# Variants of a minibinder against the negative regulator of allantoin and glyoxylate utilization operons

The target was the negative regulator of allantoin and glyoxylate utilization operons.

Target sequence: MNAMPSEAEPACGLAASGDRGRRGASAAPSGVMDRTFAVLRLLAENADGLPISAIADRLGIPLSASHRLLSELAGHGVVQQERGHGDYRLTMRLVTLAFTYLARSGVTDIAQPVLDRLAARSGELVRLAVMDGDGANRSLTWVARAQGAQSGLRYDPEMGQVAPLSCSASGWAWLSTLGDEEALALVERQGFGPPEEFGPRAPRTPKALIQALRQTRRRGYAVAIQTFTPWMSAIAAPVRAPDGTACATIGIAGPLMRLPEEKLHGLAPLMLEAAAEMTQASLGSPLLNRALHGARNAMGRPR

Starting binder sequence: MRRYRLIVELRYGKSRMRHTFILDTDSKEPLTTESVIVEKEENSITIKVAGDAIKFDLGKVKAEDVEVKVELEQISQ

Computed backbone of the complex, before any changes:
């Protein structure tokens, strides 16, 4: 296990903007459900485990309440305490639930082959991101990938990371399907990123973001170079339902040295073909269509 | 052929950025963290290992003000 759990390893922006859902650094979770998900998130970020004192301290939860909560979670088989050391960590129970859902969503059986073909043809890392949440709390999460790069240094991102909307090609591709005011509200809630020293070409103002989105709309795909990180070059397109709405994106990313801007534009036809292929595959699978477009985005599809 | 995980961490003041890469190589001897070369120019940092490179363009930030930490871990043969 690498150090990913200890630092939520967002490449940039998301870590600098703090944690999503946090109401200032001083707000401790107060309800049982808020505390439960805070504990689960903390332990997911610290896979090697934490002692109860660290859990209580980091979350601002009284030690006795932390003990009762962890005992209940252990009773459900979601956490376990190490013998001899007393540290708590997640079990595989949550992972099993997530995989059961993914296996029935069509992502692994239907969407993945589309990603694999694009990765093989492009020779680069391909990712699928899907929208989650509603209203102002919508976010875009990378949930599947295919590694097309065969040699040399290759970007190795974890899946399950939230895409930084203001400065990623995936974020721009999705936001480009929304009106400017709606897109800006989502970015303002998530926060602009990354810090200037790590994303030199990232838009830092609403005006700059809207300009990037308008360019994305004109082309039908987003190109982001050294916006999310100082080394990355990426292209992405929305996966659209026939009515033009999108709740997913497909993208290609890699080092700028291997993916100069001209090459990204050259990859656009392949990527747009894959996005259309994903749309067609989703129309034949109600579960995948729901996962990628939401129930109300499908043409006549039931919930 | 051996597979490695390269971890690169950049720090500037209180800002931190961490990146993970995979490297496959036919190097005759096992690589270690000392096999990673960090080259700084005025506004860029290039990380080199086993003939491959990643360049971090820092915009207006001077590379001399950026602390770079690298780690190279073999994960398979």
């Amino acid at each position: 296990m690498n150090a990913m759990p200890s630092e939520a390893e967002p490449a940039c922006g998301l870590a600098a903007s703090g944690d999503r859902g946090r109401r200032g650094a001083s707000a401790a979770p107060s309800g049982v459900m808020d505390r439960t998900f805070a504990v689960l998130r903390l332990l997911a970020e610290n896979a090697d485990g934490l002692p109860i004192s660290a859990i209580a301290d980091r979350l601002g939860i009284p030690l006795s309440a932390s003990h009762r909560l962890l005992s209940e979670l252990a009773g459900h088989g979601v956490v376990q305490q190490e013998r001899g050391h007393g540290d708590y960590r997640l079990t595989m129970r949550l992972v099993t639930l997530a995989f059961t859902y993914l296996a029935r969503s069509g992502v692994t059986d239907i969407a993945q082959p589309v990603l694999d073909r694009l990765a093989a043809r492009s020779g680069e890392l391909v990712r699928l991101a899907v929208m989650d949440g509603d209203g102002a709390n919508r976010s875009l999460t990378w949930v599947a990938r295919a590694q097309g790069a065969q040699s040399g240094l290759r970007y190795d991102p974890e899946m399950g990371q939230v895409a930084p909307l203001s400065c990623s090609a995936s974020g721009w591709a999705w936001l480009s399907t929304l009106g400017d005011e709606e897109a800006l509200a989502l970015v303002e809630r998530q926060g602009f990123g990354p810090p200037e020293e790590f994303g030199p070409r990232a838009p830092r103002t609403p005006k700059a973001l809207i300009q990037a989105l308008r360019q994305t709309r004109r082309r039908g795909y987003a190109v982001a170079i050294q916006t999310f990180t100082p080394w990355m070059s990426a292209i992405a397109a929305p996966v659209r339902a026939p009515d033009g709405t999108a709740c997913a994106t497909i993208g290609i990313a890699g080092p700028l040295m291997r993916l100069p801007e001209e090459k990204l534009h050259g990859l656009a036809p392949l990527m747009l073909e894959a996005a259309a292929e994903m749309t067609q595959a989703s129309l034949g699978s109600p579960l995948l269509n729901r996962a990628l477009h939401g129930a109300r985005n499908a043409m006549g599809r039931p919930r | 052929m051996r597979r490695y995980r390269l971890i690169v961490e950049l720090r500037y003041g209180k800002s931190r950025m961490r990146h993970t890469f995979i490297l496959d190589t036919d190097s005759k001897e096992p690589l270690t963290t000392e096999s990673v070369i960090v080259e700084k120019e005025e506004n860029s940092i290039t990380i080199k290992v086993a003939g491959d490179a990643i360049k971090f363009d820092l915009g207006k930030v001077k590379a001399e003000d950026v602390e770079v930490k690298v780690e190279l871990e073999q994960i398979s043969q």

All structures, and the effect of each change on binding, were computed rather than measured.

## 1. D57V/G59Y

The D57V/G59Y mutant's engagement with the target was predicted to remain steady. In binder strand 5, Val57 kept the aspartate's hydrogen bond to target Pro230, a main-chain link that needs no particular side chain. In the following loop, Tyr59 reached target Pro200 and Arg204. The binder shifted, however, losing contacts with target Glu197 and Phe198 that may have offset these gains. The starting design remained the baseline.

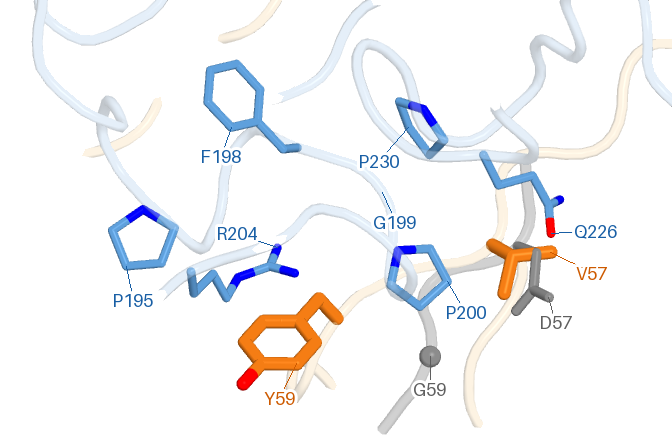
D57V/G59Y near target Pro200, Arg204 and Pro230, with old side chains gray, new ones orange and target residues blue. Only one of the repeated predictions is pictured each time, with dashes for its possible hydrogen bonds; a bond that most other predictions lack is treated as absent in the text.

## 2. M17R/F56Y

The computed verdict on M17R/F56Y was that binding worsened greatly. In binder strand 2, Met17 had rested against target Phe198, Thr229 and Pro230; in a shifted pose, arginine hydrogen-bonded to the backbone of target Glu196 and Glu197. Binder Tyr56 kept the phenylalanine's contacts with target Pro230 and Trp231. This mutant alone could not show which change was responsible.

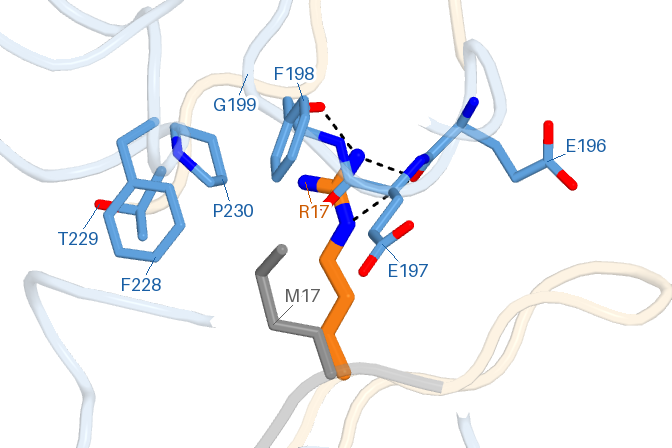
M17R near target Glu196, Glu197 and Phe198.

## 3. R18K/L23Y

For the modelled complex, R18K/L23Y was an affinity-reducing pair of changes. Neither residue at binder position 18 touched the target consistently, while Tyr23, also in strand 2, met target Gly152 and Leu153 as leucine had. The larger, more polar ring may have suited this loop less well, but the contacts did not explain the loss.

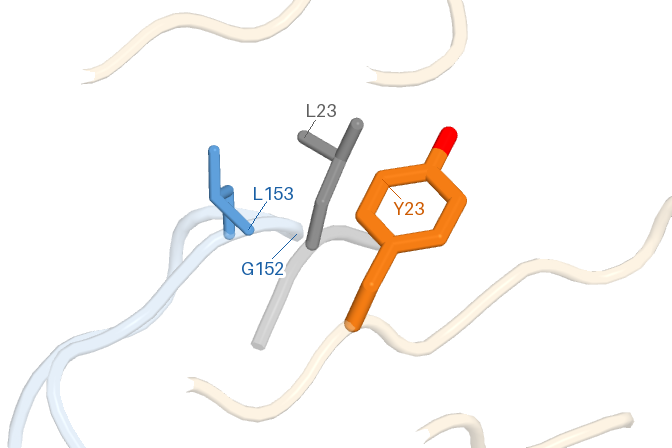
L23Y beside target Gly152 and Leu153.

## 4. M17Y/I54D

Carrying M17Y/I54D, the binder formed a far weaker predicted interaction than the baseline and could not be placed reliably. Binder Ile54, in strand 5, had lain against target Leu153, Trp231 and Pro255. Burying a carboxylate in that nonpolar patch would probably be costly, although the bulkier residue at position 17 may have contributed.

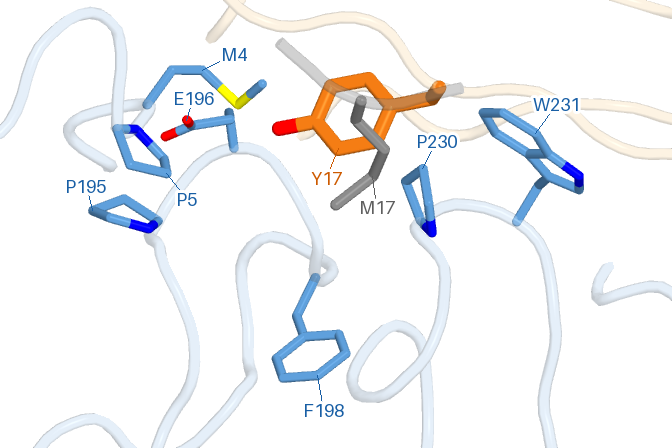
M17Y with target Phe198, Pro230 and Trp231.

## 5. M17R

As a variant of the baseline, M17R was predicted to be a stronger binder, and it was carried forward. Binder Arg17 exchanged methionine's nonpolar contacts for a hydrogen bond to the backbone of target Glu197. The binder shifted, losing contacts from its Leu10, Tyr12 and Ser15, while its Asp52 gained a hydrogen bond to the backbone of target Leu153. A long, flexible donor apparently suited position 17, which implicated F56Y in the loss seen in mutant 2.

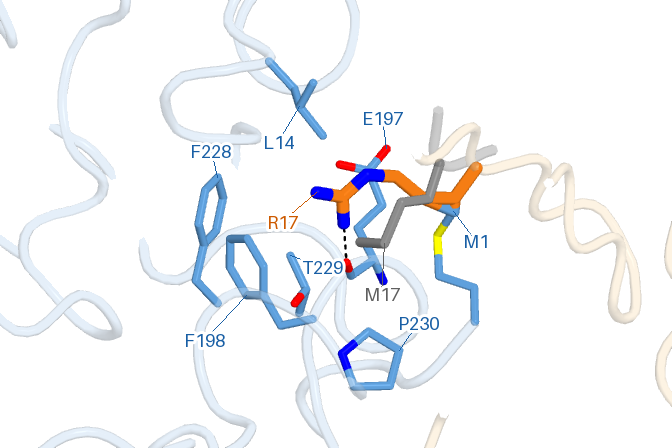
M17R near target Glu197, Phe198 and Phe228.

## 6. Y12R/D52E

With Y12R/D52E, engagement was predicted to intensify, and this mutant became the baseline. In binder strand 1, Tyr12 had scarcely reached the target, whereas Arg12 lay against target Glu196, in an acidic loop suited to its charge. Binder Glu52 stayed beside target Gly152 and Leu153 but lost the aspartate's hydrogen bond. As the pose moved, target Asp156 gained a salt bridge to binder Arg5 and a main-chain hydrogen bond to binder Thr20. Neither change was tested alone.

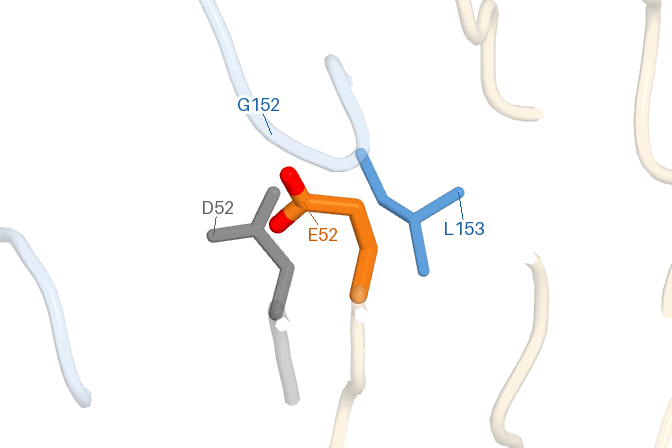
D52E beside target Gly152 and Leu153.

## 7. A53L/F56N

The verdict on A53L/F56N was a large fall in predicted binding. Binder Asn56 gave up phenylalanine's contacts with target Pro230 and Trp231, and the complex rearranged, with binder Leu53 now meeting that tryptophan. A small amide probably could not replace the aromatic face, although the two changes were not separated.

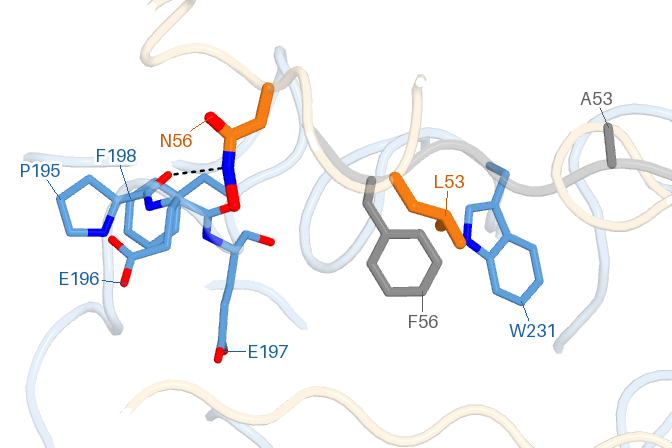
A53L/F56N near target Glu197, Phe198 and Trp231, with the old binder laid onto the new pose.

## 8. D24N/F56I

D24N/F56I sharply reduced computed affinity and left the binding mode uncertain. Binder Asp24, in strand 2, had formed a salt bridge with target Arg154, which neutral asparagine cannot reproduce. Isoleucine kept binder position 56 hydrophobic but removed its flat ring. Either loss could have mattered.

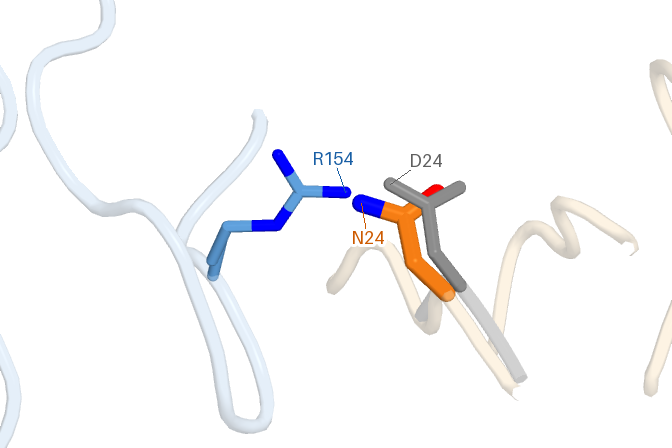
D24N beside target Arg154, with the mutant laid onto the earlier pose.

## 9. D24W/F56V

With D24W/F56V, the binder's expected interaction was far weaker than the baseline's, and no dependable placement emerged. Tryptophan removed the charge facing target Arg154, and valine offered little surface to cover target Pro230 and Trp231. The two effects were again confounded.

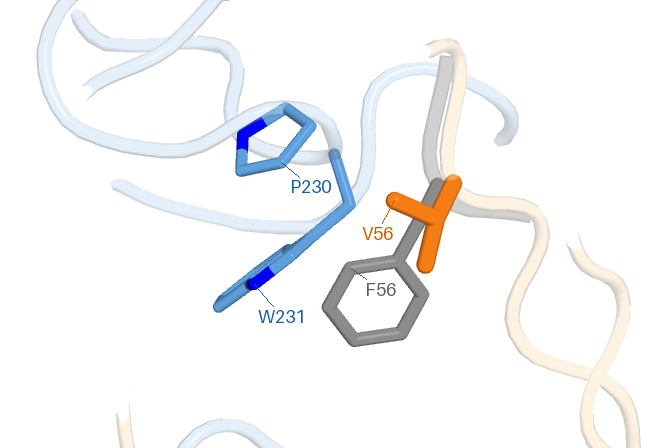
F56V beside target Pro230 and Trp231, with the mutant laid onto the earlier pose.

## 10. I22D

Relative to the baseline, I22D was a weaker predicted binder. In binder strand 2, Asp22 kept the main-chain hydrogen bond to target Arg154 and added a salt bridge to it. However, isoleucine had also rested against target Asp156, which now faced a like charge. Repulsion and lost nonpolar surface probably outweighed the new ion pair.

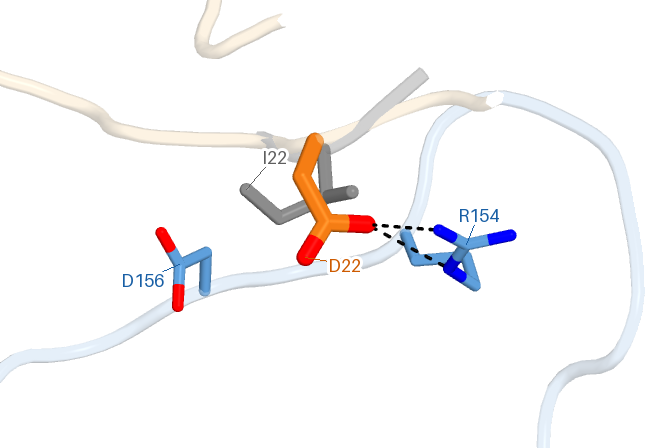
I22D beside target Arg154 and Asp156.

## 11. H19Y

The H19Y mutant's modelled engagement held steady, and the change was not kept. In binder strand 2, Tyr19 lay against target Thr229 and Trp231 but lacked histidine's hydrogen bond to the tryptophan. That bond therefore seemed dispensable when a ring remained in place.

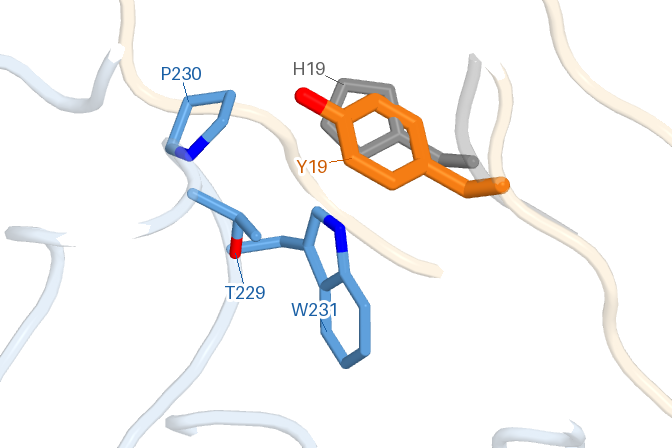
H19Y near target Thr229, Pro230 and Trp231.

## 12. R17V/A53V

For R17V/A53V, the computed verdict was little change in binding, and the baseline stood. Binder Val17 still touched target Glu197 but lost arginine's hydrogen bonds to the backbone of that residue and of target Phe228. Binder Val53, like alanine, only grazed the target. Arginine thus appeared replaceable here, unless Val53 compensated.

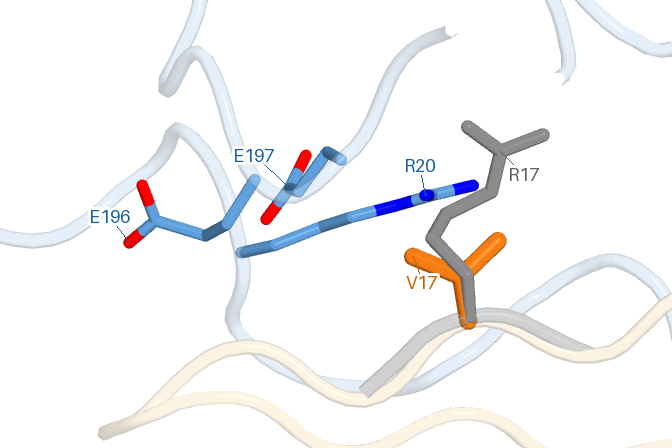
R17V near target Glu196 and Glu197, with the old binder laid onto the new pose.

## 13. H19F/L58Y

In the modelled complex, H19F/L58Y enhanced affinity, and it became the baseline. Binder Phe19 kept a ring against target Thr229 and Trp231, without histidine's hydrogen bond. In the loop after strand 5, Leu58 had hardly met the target, whereas Tyr58 rested on target Pro230. Greater aromatic coverage of this patch plausibly helped, although neither change could be credited alone.

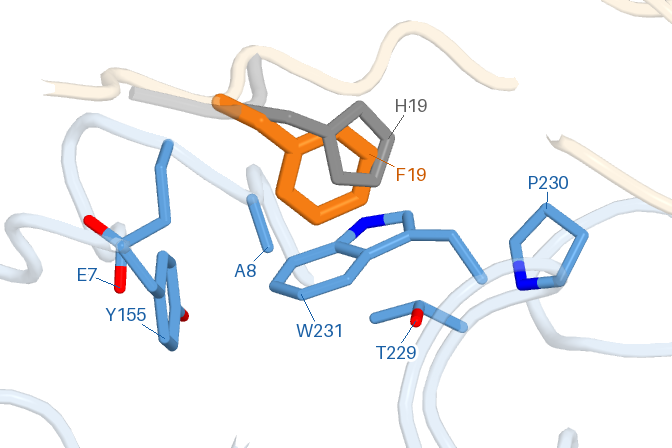
H19F near target Tyr155, Thr229 and Trp231.

## 14. R18K

Carrying R18K, the binder roughly matched the baseline in predicted binding, and arginine was retained. Binder Lys18 preserved the positive charge beside target Glu7 and also touched target Met4. This tolerance suggested that L23Y had caused the loss in mutant 3, albeit on a different baseline.

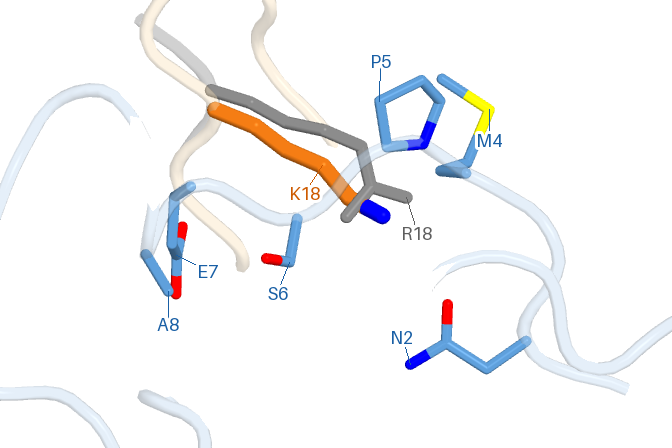
R18K near target Met4 and Glu7.

## 15. S15K/F21Y

As a variant of the baseline, S15K/F21Y was predicted to bind far more weakly. In binder strand 2, Lys15 lost serine's hydrogen bond to target Glu197 and its contact with target Glu196. Binder Tyr21 remained among target Leu153, Arg154, Tyr155 and Trp231 and hydrogen-bonded to the last, but the pose shifted and binder Phe19 left that tryptophan. Accommodating either the hydroxyl or the longer lysine may have disturbed the fit.

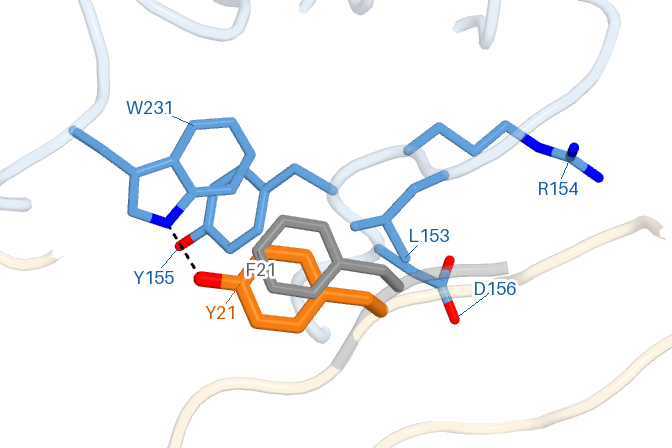
F21Y among target Leu153, Arg154, Tyr155 and Trp231.

## 16. R17W/R18K

The R17W/R18K mutant's engagement was predicted to fade markedly. Binder Trp17 kept the hydrogen bond to target Glu197, lost that to target Phe228, and extended onto target Thr229 and Trp231. In the altered pose, binder Phe21 parted from that tryptophan, and binder Arg12 and Ser15 lost contacts with target Glu196. Since R18K alone had been neutral, the bulky indole was the likelier cause.

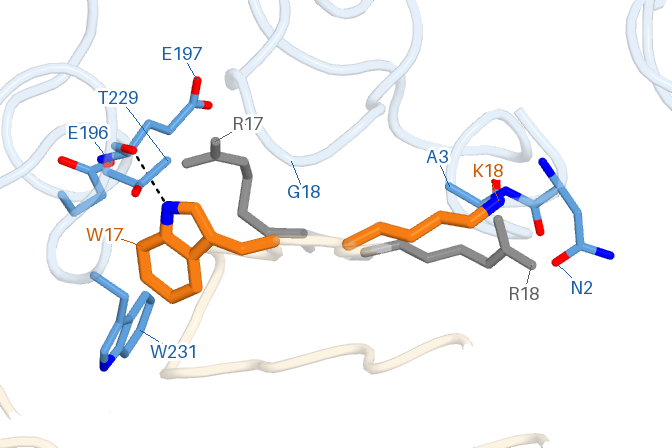
R17W/R18K near target Asn2, Glu197, Thr229 and Trp231.

## 17. R17K/F56Y

The computed verdict on R17K/F56Y was much poorer binding. Binder Lys17 still hydrogen-bonded to target Glu197 but no longer to target Phe228. Binder Tyr56 stayed against target Pro230 and Trp231, yet its neighbour Asp57 lost the main-chain bond to that proline. Together with mutants 2 and 5, this suggested that the added hydroxyl was poorly tolerated, though lysine may have contributed.

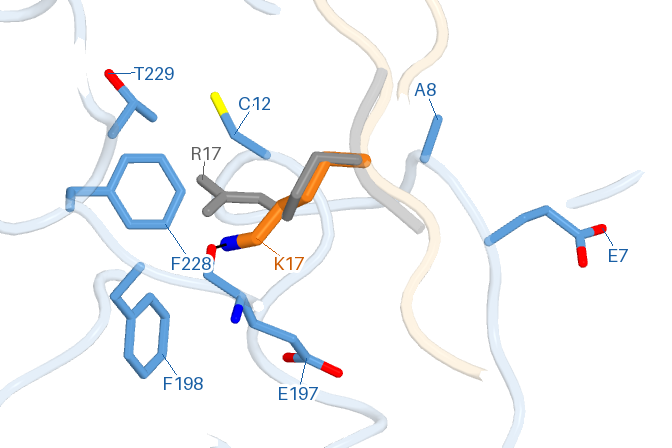
R17K near target Glu197, Phe198 and Phe228.

## The best design and the target's preferences

The best design was mutant 13, which carried Y12R/M17R/H19F/D52E/L58Y and was predicted to bind far better than the starting design, with a confidently modelled interface.

Final binder sequence: MRRYRLIVELRRGKSRRRFTFILDTDSKEPLTTESVIVEKEENSITIKVAGEAIKFDYGKVKAEDVEVKVELEQISQ

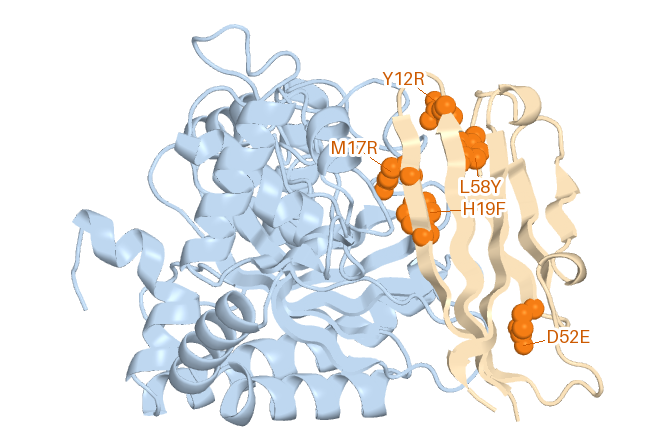
The final complex, with the target pale blue, the binder pale orange and side chains differing from the start as orange spheres.

The predictions favored a binder whose strand 2 paired, through the backbone of Thr20 and Ile22, with target Asp156 and Arg154. Alongside, binder Phe19, Phe21, Ile54, Phe56 and Tyr58 covered the surface around target Leu153, Pro230 and Trp231 with aromatic or aliphatic side chains. Hydrogen-bond donors at binder positions 12, 15 and 17 suited the target's Glu196–Glu197 loop, although valine was tolerated at 17 in one mutant. Binder Asp24 supplied a counter-charge to target Arg154.

The predictions disfavored aspartate at binder position 22 and, by inference, tryptophan at 17 and tyrosine at 23. Every mutant that replaced binder Phe56 fared far worse, as did those containing I54D, S15K/F21Y or a replacement of Asp24. These were all paired changes, so they argued for caution at each position without fixing its individual cost.